Side-chain requirements for a nanobody directed at a bacterial HicB-like antitoxin domain

The target is a bacterial HicB-like antitoxin domain-containing protein, with the sequence: MPSRRRQREVLVADSPFIVTLDPCPEGGFHVWVPSLPGCHSEGESEDDALEAIREAIALYLDDCESTDE

The starting binder is a nanobody of 126 residues: DVQLVESGGGLVQAGGSLRLSCAASGFTFSNSSMYWGRQAPGKGREWVSGISKKGDRIAYASSVKGRFTISRDNAKNTLYLQMNNLKPEDTALYYCVKVRVVLLPSGIYEVTGIYWGQGTQVTVSS

A model of the two together, with the target as the first chain:
């Protein structure tokens, strides 16, 4: 099981994120962002999962602001 | 304090519909992306849908796309999930979720908080 997980790099808002893909027994992929707890998605192909996780990351960043304190 | 209170769950036959609501307080709702998650018995939490603060960016898990519709009413501080054509596999405790993310001066994004409500139970019978 460990040998089937994959890592990819995706860009969102010009920032790189490492994502992990895990094939599902029923087909398709689960995908998540280790550096962003709770940021998950899925897709029927690797490409579908990567597009879905980019959208999920964009939602996480939607209310993000530069820290002043 | 962030408070998220879900309602609208219940028992419904397969093919039926339910509308979930989440009343939010303790933060500026209109400045926050919001999410629905769920947890089926014996399983981990699963992301369901998310919506941007203005409602102009929406995403769904593939298992619910075309059947569920997320929406928000910023004037009422309320998040909604319209669930149609419900299936037994949709049976779960449904949570309203808020995530806090900051962009550090270094250019790194950091999750500084994740807040779940108590959940509302949805049970779909065959």
């Amino acid at each position: 099981m460990p040998s089937r997980r994959r890592q990819r790099e995706v860009l969102v808002a010009d920032s790189p994120f490492i994502v992990t893909l895990d094939p599902c027994p029923e087909g398709g992929f689960h995908v998540w962002v280790p550096s962003l707890p709770g940021c998950h998605s899925e897709g029927e192909s690797e490409d579908d999962a990567l597009e879905a996780i980019r959208e999920a990351i964009a939602l996480y960043l939607d209310d993000c602001e530069s820290t002043d304190e | 304090d962030v408070q998220l209170v879900e309602s609208g769950g219940g028992l419904v036959q397969a093919g039926g519909s339910l509308r979930l609501s989440c009343a939010a307080s303790g933060f500026t709702f209109s400045n926050s992306s919001m999410y629905w998650g769920r947890q089926a018995p014996g399983k981990g939490r699963e992301w369901v849908s998310g919506i941007s603060k203005k409602g102009d960016r929406i995403a769904y898990a593939s298992s619910v796309k075309g059947r569920f519709t997320i929406s928000r009413d910023n004037a009422k501080n309320t998040l909604y999930l319209q669930m149609n054509n419900l299936k037994p596999e949709d049976t779960a405790l449904y949570y309203c979720v808020k995530v806090r993310v900051v962009l550090l001066p270094s250019g790194i994004y950091e999750v500084t908080g994740i807040y779940w409500g108590q959940g509302t139970q949805v049970t779909v019978s065959s």

Residues are numbered sequentially along each chain, without an antibody numbering scheme. The site centres on a target helix carrying L59, Y60, L61, D62, D63 and C64, together with the loop around P37 and the strand residues F17 and E42. The starting binder meets the helix with CDR1 and CDR2, lays CDR3 over F17, P37 and the helix, and reaches E42 with its framework. Every structure and binding outcome described here is a prediction from a modelled interface, and none is measured. Each step alters the best design so far, and substituted residues always belong to the binder.

The first step is V101→I + V111→L in CDR3. Both valines pack against target Y60, and V111 also meets L36 and P37. The binder is now predicted to bind less readily, and the starting design is retained. The variant has no reliable pose. Two larger side chains may crowd Y60, although their effects cannot be separated.

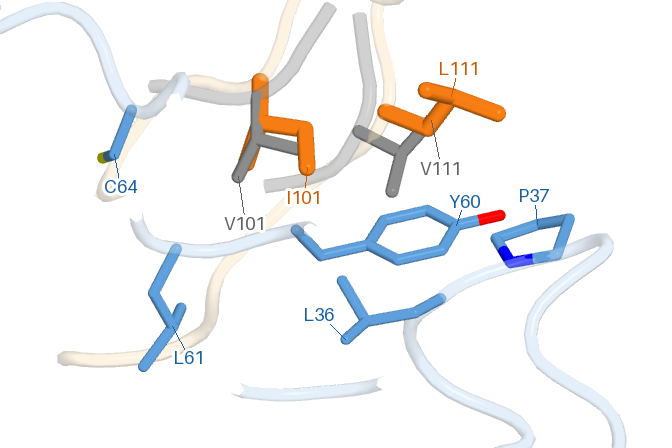
V101→I + V111→L near target L36, P37 and Y60, with old side chains in gray, new ones in orange and target residues in blue. Dashes in these pictures mark polar contacts in a single prediction; a bond that most other predictions lack is treated as absent in the text.

In S33→W, the CDR1 serine being replaced hydrogen-bonds to target D62 and the backbone of L59. The computed outcome is a gain in binding, and W33 is carried forward. The pose shifts, with the tryptophan packing on target A56, L59 and Y60 and hydrogen-bonding to the backbone of G38. Binder Y35 leaves L59 and Y60 for P37 and G38, and framework W47 also reaches G38. The indole probably suits this position because it covers a nonpolar helix face while offering an NH to the adjacent loop.

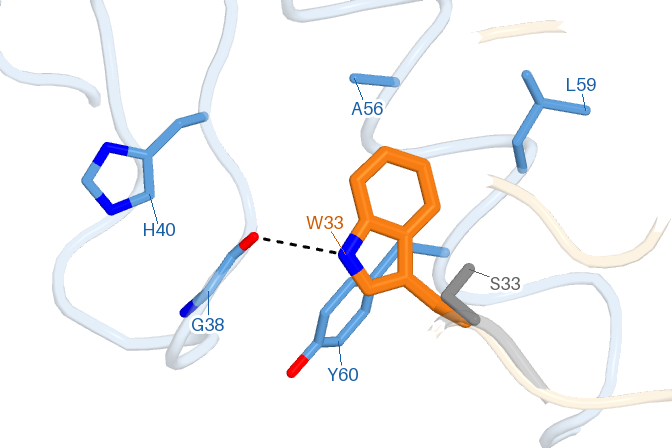
S33→W among target G38, A56, L59 and Y60, with the old binder laid onto the new pose.

A59→G removes the methyl group of a CDR2 alanine that only grazes target H40 and S41. The modelled grip loosens, so alanine stays. No pose can be assigned with confidence. So faint a contact explains little, but glycine may make this part of the binder too flexible.

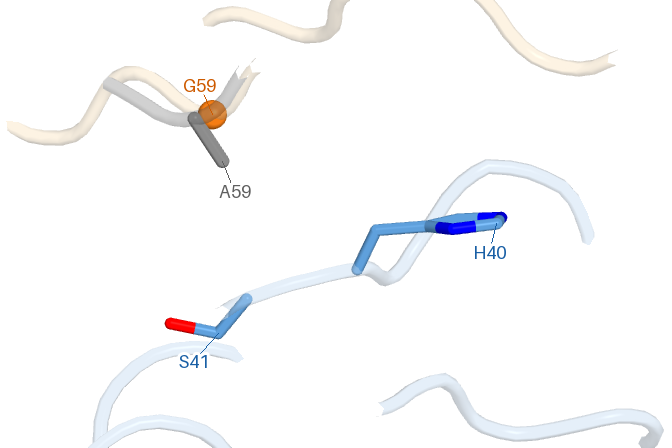
A59→G beside target H40 and S41.

The next step is N31→D + W33→A + L104→D. N31 rests on target D63, W33 bridges G38 and the helix, and L104 has no persistent contact. There is reason to expect much weaker binding, and all three are discarded. The variant finds no dependable pose. Losing the indole and bringing an acid near D63 are both plausible causes.

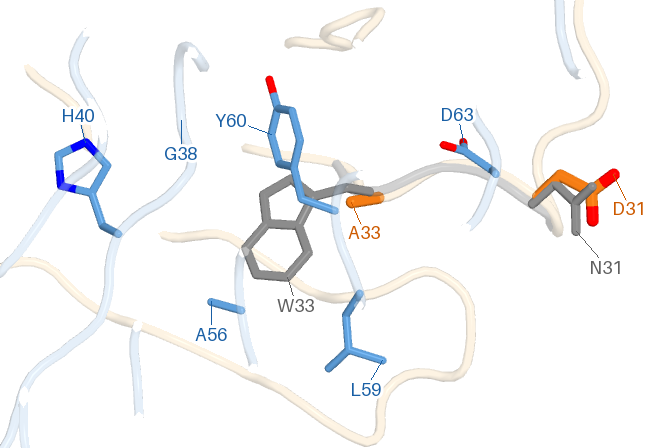
W33→A and N31→D, laid onto the earlier pose, near target G38, L59, Y60 and D63.

R57→Y replaces a CDR2 arginine that forms a salt bridge with target E55 and packs on L59. The binder is predicted to bind more readily, and this becomes the best design so far. The tyrosine lies against target E55, A56 and L59 and hydrogen-bonds to S41 and the backbone of A52, while binder S32 loses its hydrogen bond to D63. A rigid ring with a hydroxyl linking helix and strand appears to be worth more here than an ion pair.

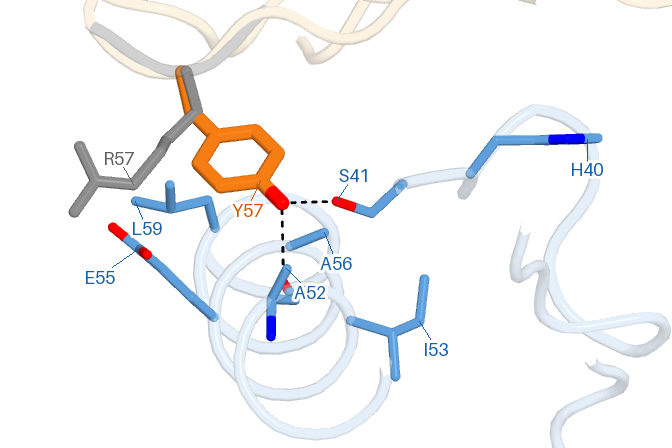
R57→Y with target S41, A52, E55, A56 and L59.

A59→S + L103→I alters two marginal contacts, those of the alanine with target H40 and S41 and of the CDR3 leucine with C64. The predicted outcome is a large loss of binding, and neither is kept. There is no trustworthy pose, and the original contacts do not account for so large an effect.

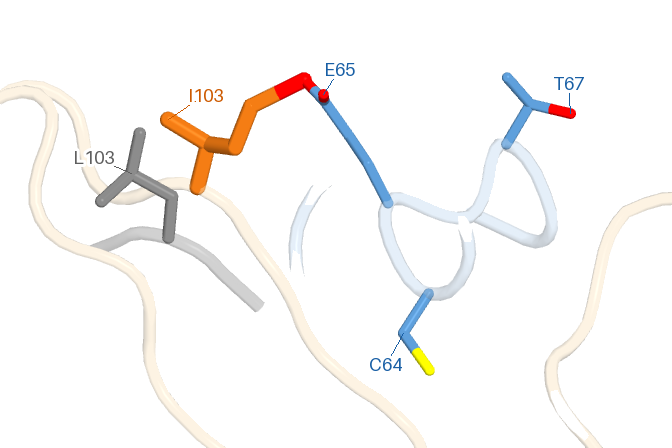
L103→I near target C64, E65 and T67.

In S52→N + Y109→W, the CDR2 serine packs on target L59 and the CDR3 tyrosine on F17, L61 and C64. The computed grip tightens, and both substitutions are adopted. N52 only brushes L59, and W109 packs on F17 and L61. Elsewhere, binder K53 settles against target D63, and binder R100 forms a salt bridge with E65. The broader ring may cover the hydrophobic patch better, but the gain belongs to the pair.

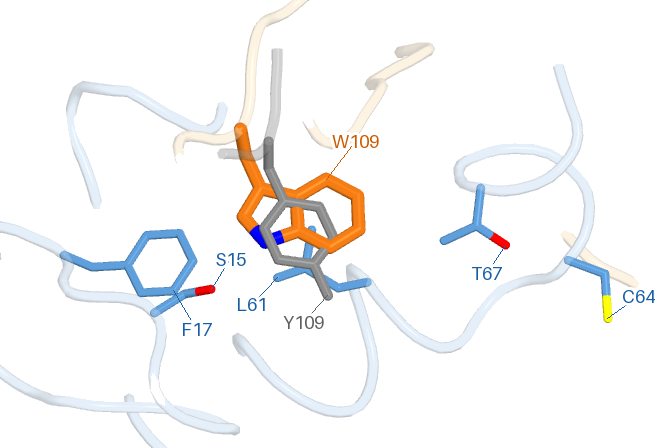
Y109→W with target F17, L61 and C64.

F27→R + Y57→N changes a CDR1 phenylalanine that scarcely reaches target E65, and the tyrosine spanning S41 and the helix. Binding is expected to be much weaker, and the pair is dropped. The pose becomes uncertain. Asparagine can hydrogen-bond but probably lacks the reach and surface of tyrosine, and the change at 27 may also contribute.

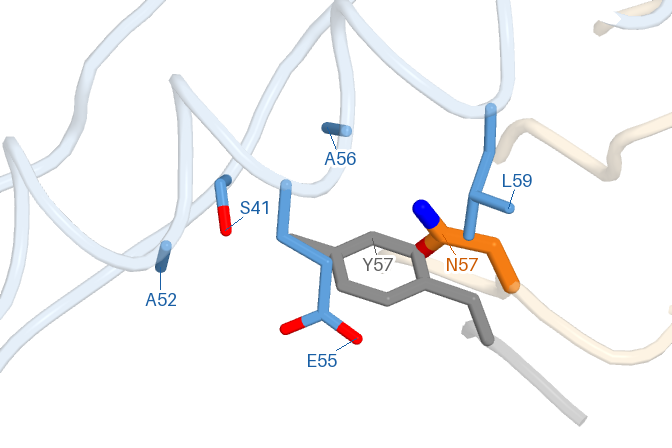
Y57→N with target S41, A52, E55, A56 and L59.

S32→R + K53→P + R100→G touches all three CDRs. S32 lies at the margin of target D63 and E65, K53 packs on D63, and R100 pairs with E65. The variant is predicted to bind far less readily and is set aside. It has no well-defined pose. Two basic residues facing acidic ones are removed, and proline and glycine could also reshape the loops, so no single cause stands out.

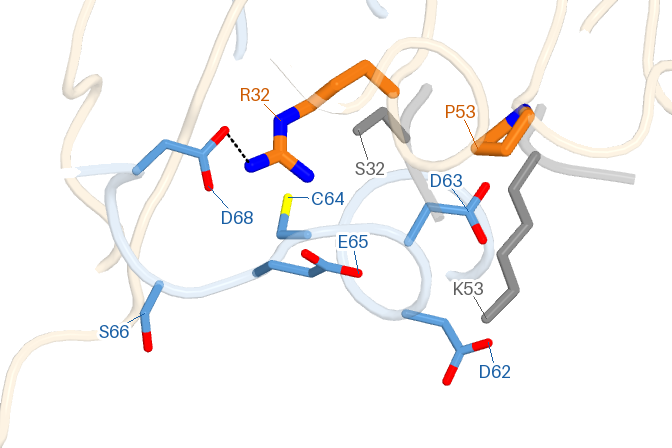
S32→R and K53→P near target D62, D63 and E65.

N31→R replaces a CDR1 asparagine that now lightly touches target D63 and C64. The modelled outcome is a loss of binding, and the asparagine remains. The arginine makes the same faint contacts, binder W33 gains packing on D63, and the bridge from binder R100 to E65 disappears. A positive charge near acidic residues seems to bring little when it forms no ion pair.

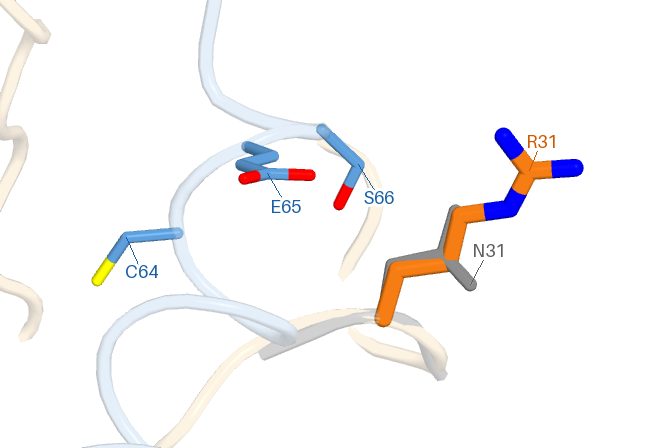
N31→R near target C64, E65 and S66.

V101→I is next made alone, with the valine in the current pose packing on target S66. The predicted grip neither tightens nor loosens, so the best design so far is unchanged. The isoleucine packs on target Y60, L61 and C64, and its backbone hydrogen-bonds to those of C64 and S66. The bridge from binder R100 to E65 is lost, which may offset these additions.

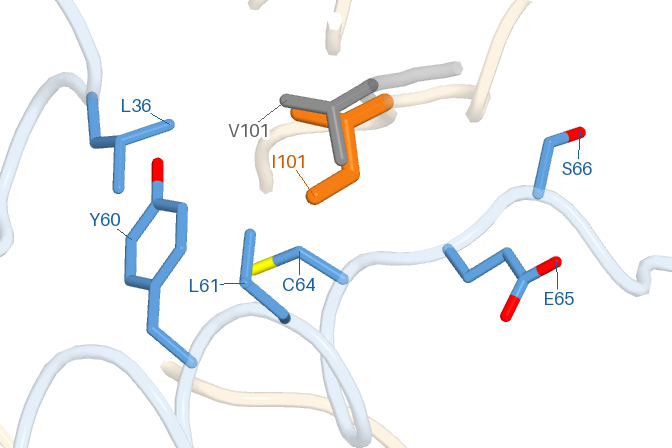
V101→I with target Y60, L61, C64 and S66.

Y57→D + V101→A + G107→F alters the tyrosine lying on the target helix, the valine against S66, and a CDR3 glycine just within reach of S15. There is reason to expect far weaker binding, and none is retained. No convincing pose emerges. An aspartate could be repelled by target E55 while leaving A56 and L59 uncovered, although either CDR3 substitution may share the responsibility.

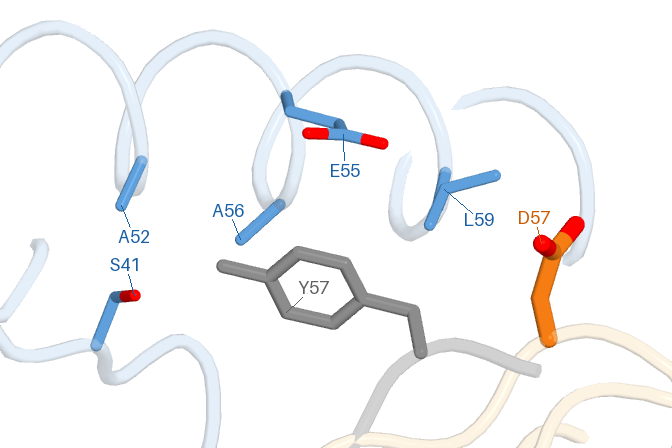
Y57→D with target S41, E55, A56 and L59.

In V99→F + W109→Y, the CDR3 valine packs on target P37 and Y60, and the tryptophan on F17 and L61. The binder is computed to bind much less readily, and both are rejected. Its placement is unresolved. Earlier designs accommodate tyrosine at 109, which suggests, without establishing, that phenylalanine is too bulky at 99.

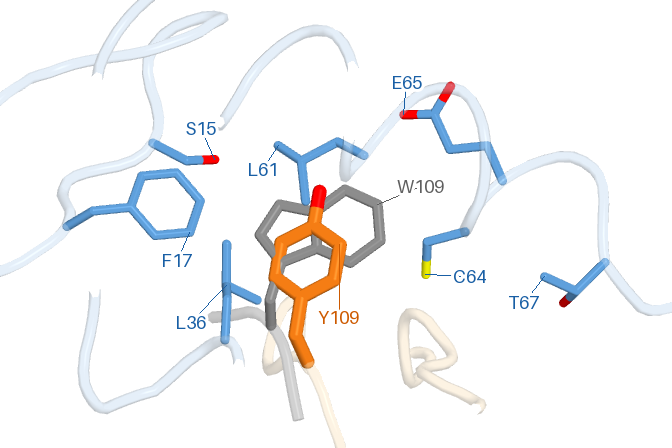
W109→Y with target F17, L61 and C64.

V101→H puts an imidazole in place of the valine against target S66. The predicted outcome is a large loss of binding, and valine is kept. The model gives no secure pose. Since isoleucine is tolerated in the same background, the space beside target Y60 and L61 probably suits a branched aliphatic group better than a flat, polar ring.

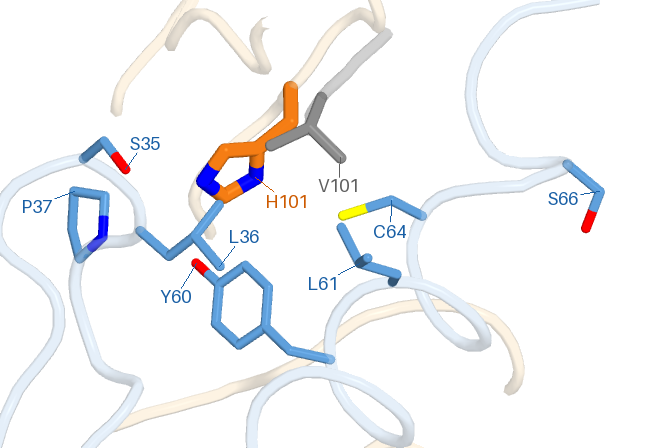
V101→H among target Y60, L61, C64 and S66.

F27→G removes the ring that lies just at the edge of target E65. The modelled grip loosens sharply, so F27 stays. The glycine has no lasting contact, and binder V101 gains packing on target Y60. These contacts do not explain the loss. Phenylalanine here commonly supports the fold of CDR1, and it may be needed to position that loop.

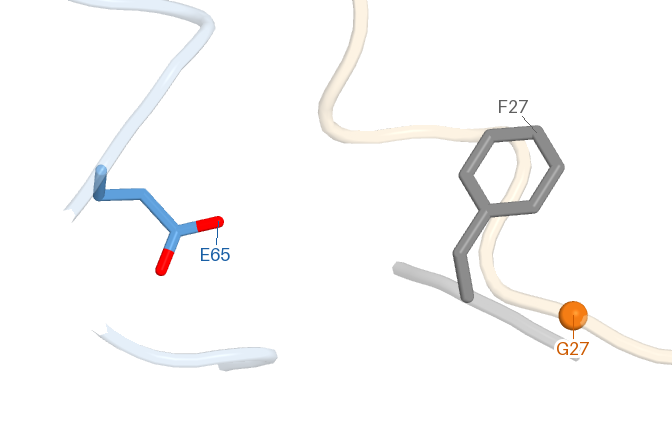
F27→G near target E65.

N31→R + I51→L + V101→I combines two earlier substitutions with one in CDR2. N31 grazes target D63 and C64, I51 has no steady partner, and V101 rests on S66. Binding is expected to be stronger, and all three are carried forward. R31 only brushes D63, and L51 makes no regular contact. I101 again packs on target Y60, L61 and C64, with backbone hydrogen bonds to C64 and S66. Binder W33 gains target C64, W109 gains E65, and K53 forms a salt bridge with D63, while R100 loses its bridge to E65. Neither R31 nor I101 helps alone, so L51 may adjust the loops from within, or the substitutions may cooperate. L51 is never tested separately.

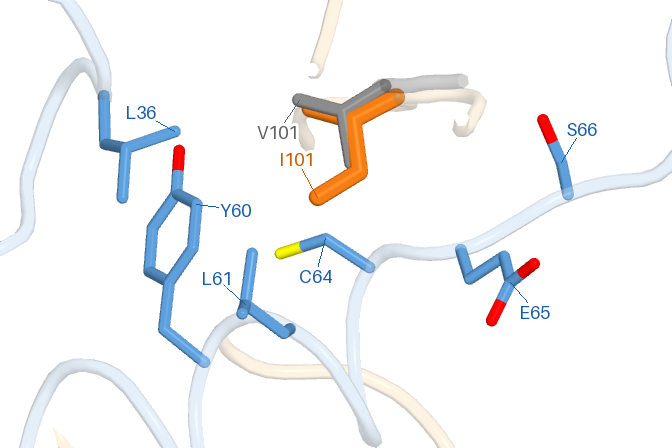
V101→I with target Y60, L61, C64, E65 and S66.

V111→H replaces a CDR3 valine packed on target P37. The binder is predicted to bind less readily, and the valine is retained. The histidine keeps P37 and adds a hydrogen bond to the backbone of target S35. However, binder I101 loses both backbone hydrogen bonds, and W33 loses target C64. The larger side chain may displace CDR3, a reading also compatible with the earlier variant containing L111.

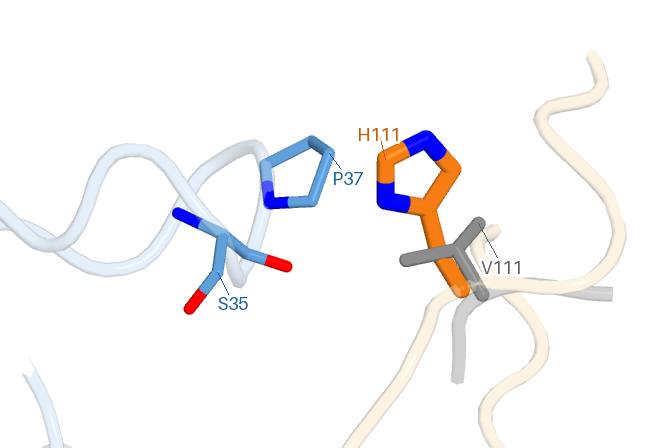
V111→H beside target S35 and P37.

T112→Q lengthens a CDR3 residue in marginal contact with target S66. The computed outcome is a loss of binding, and threonine stays. The glutamine finds no stable partner. Binder W33 gains a backbone hydrogen bond to target D63 but loses C64, K53 loses its salt bridge with D63, and I101 loses L61. The effect appears indirect, perhaps because the β-branched threonine helps hold CDR3 in shape.

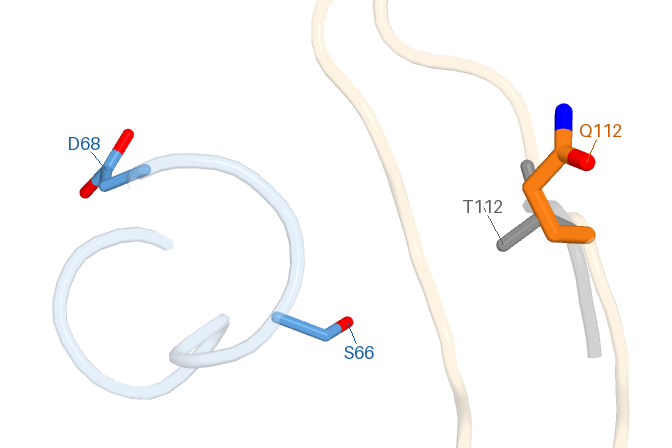
T112→Q near target S66 and D68.

The best design overall carries N31→R + S33→W + I51→L + S52→N + R57→Y + V101→I + Y109→W. It is predicted to bind far better than the starting nanobody, with moderate confidence in the modelled interface. Its sequence is: DVQLVESGGGLVQAGGSLRLSCAASGFTFSRSWMYWGRQAPGKGREWVSGLNKKGDYIAYASSVKGRFTISRDNAKNTLYLQMNNLKPEDTALYYCVKVRIVLLPSGIWEVTGIYWGQGTQVTVSS

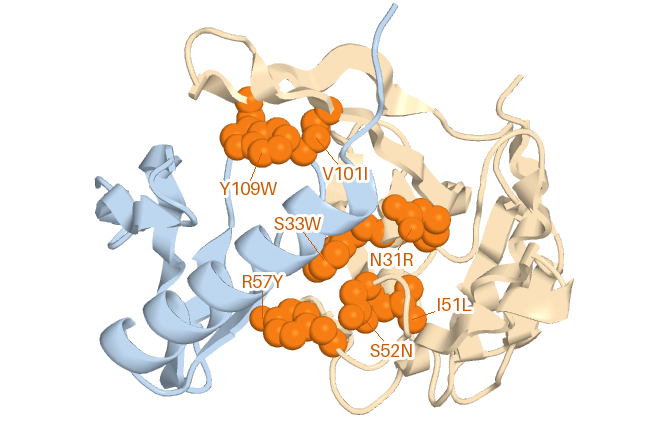
The final complex, with the target in pale blue, the binder in pale orange and side chains that differ from the start as orange spheres.

For this target, the predictions favor aromatic side chains that both cover the helix and hydrogen-bond beside it. The clearest cases, each supported by a single substitution, are binder W33, over target L59 and Y60 with a bond to G38, and binder Y57, over E55, A56 and L59 with bonds to S41 and A52. Binder Y35 and W47 extend this surface around target G38. In CDR3, the modelled interface favors an aromatic at 109 against target F17 and L61, isoleucine or valine at 101 near the end of the helix, and compact aliphatic residues at 99, 111 and 114 around target P37. Positive charge appears useful where it finds a partner, as binder K53 does with target D62 and D63 and framework K65 does with target E42.

The predictions argue against histidine at binder positions 101 and 111. Less directly, since the evidence comes from combined substitutions, they disfavor shrinking 33 or 57, enlarging 99, and placing acids opposite the target's acidic helix residues. They also favor preserving binder F27, A59 and T112, which hardly touch the target but may hold the contacting residues in place.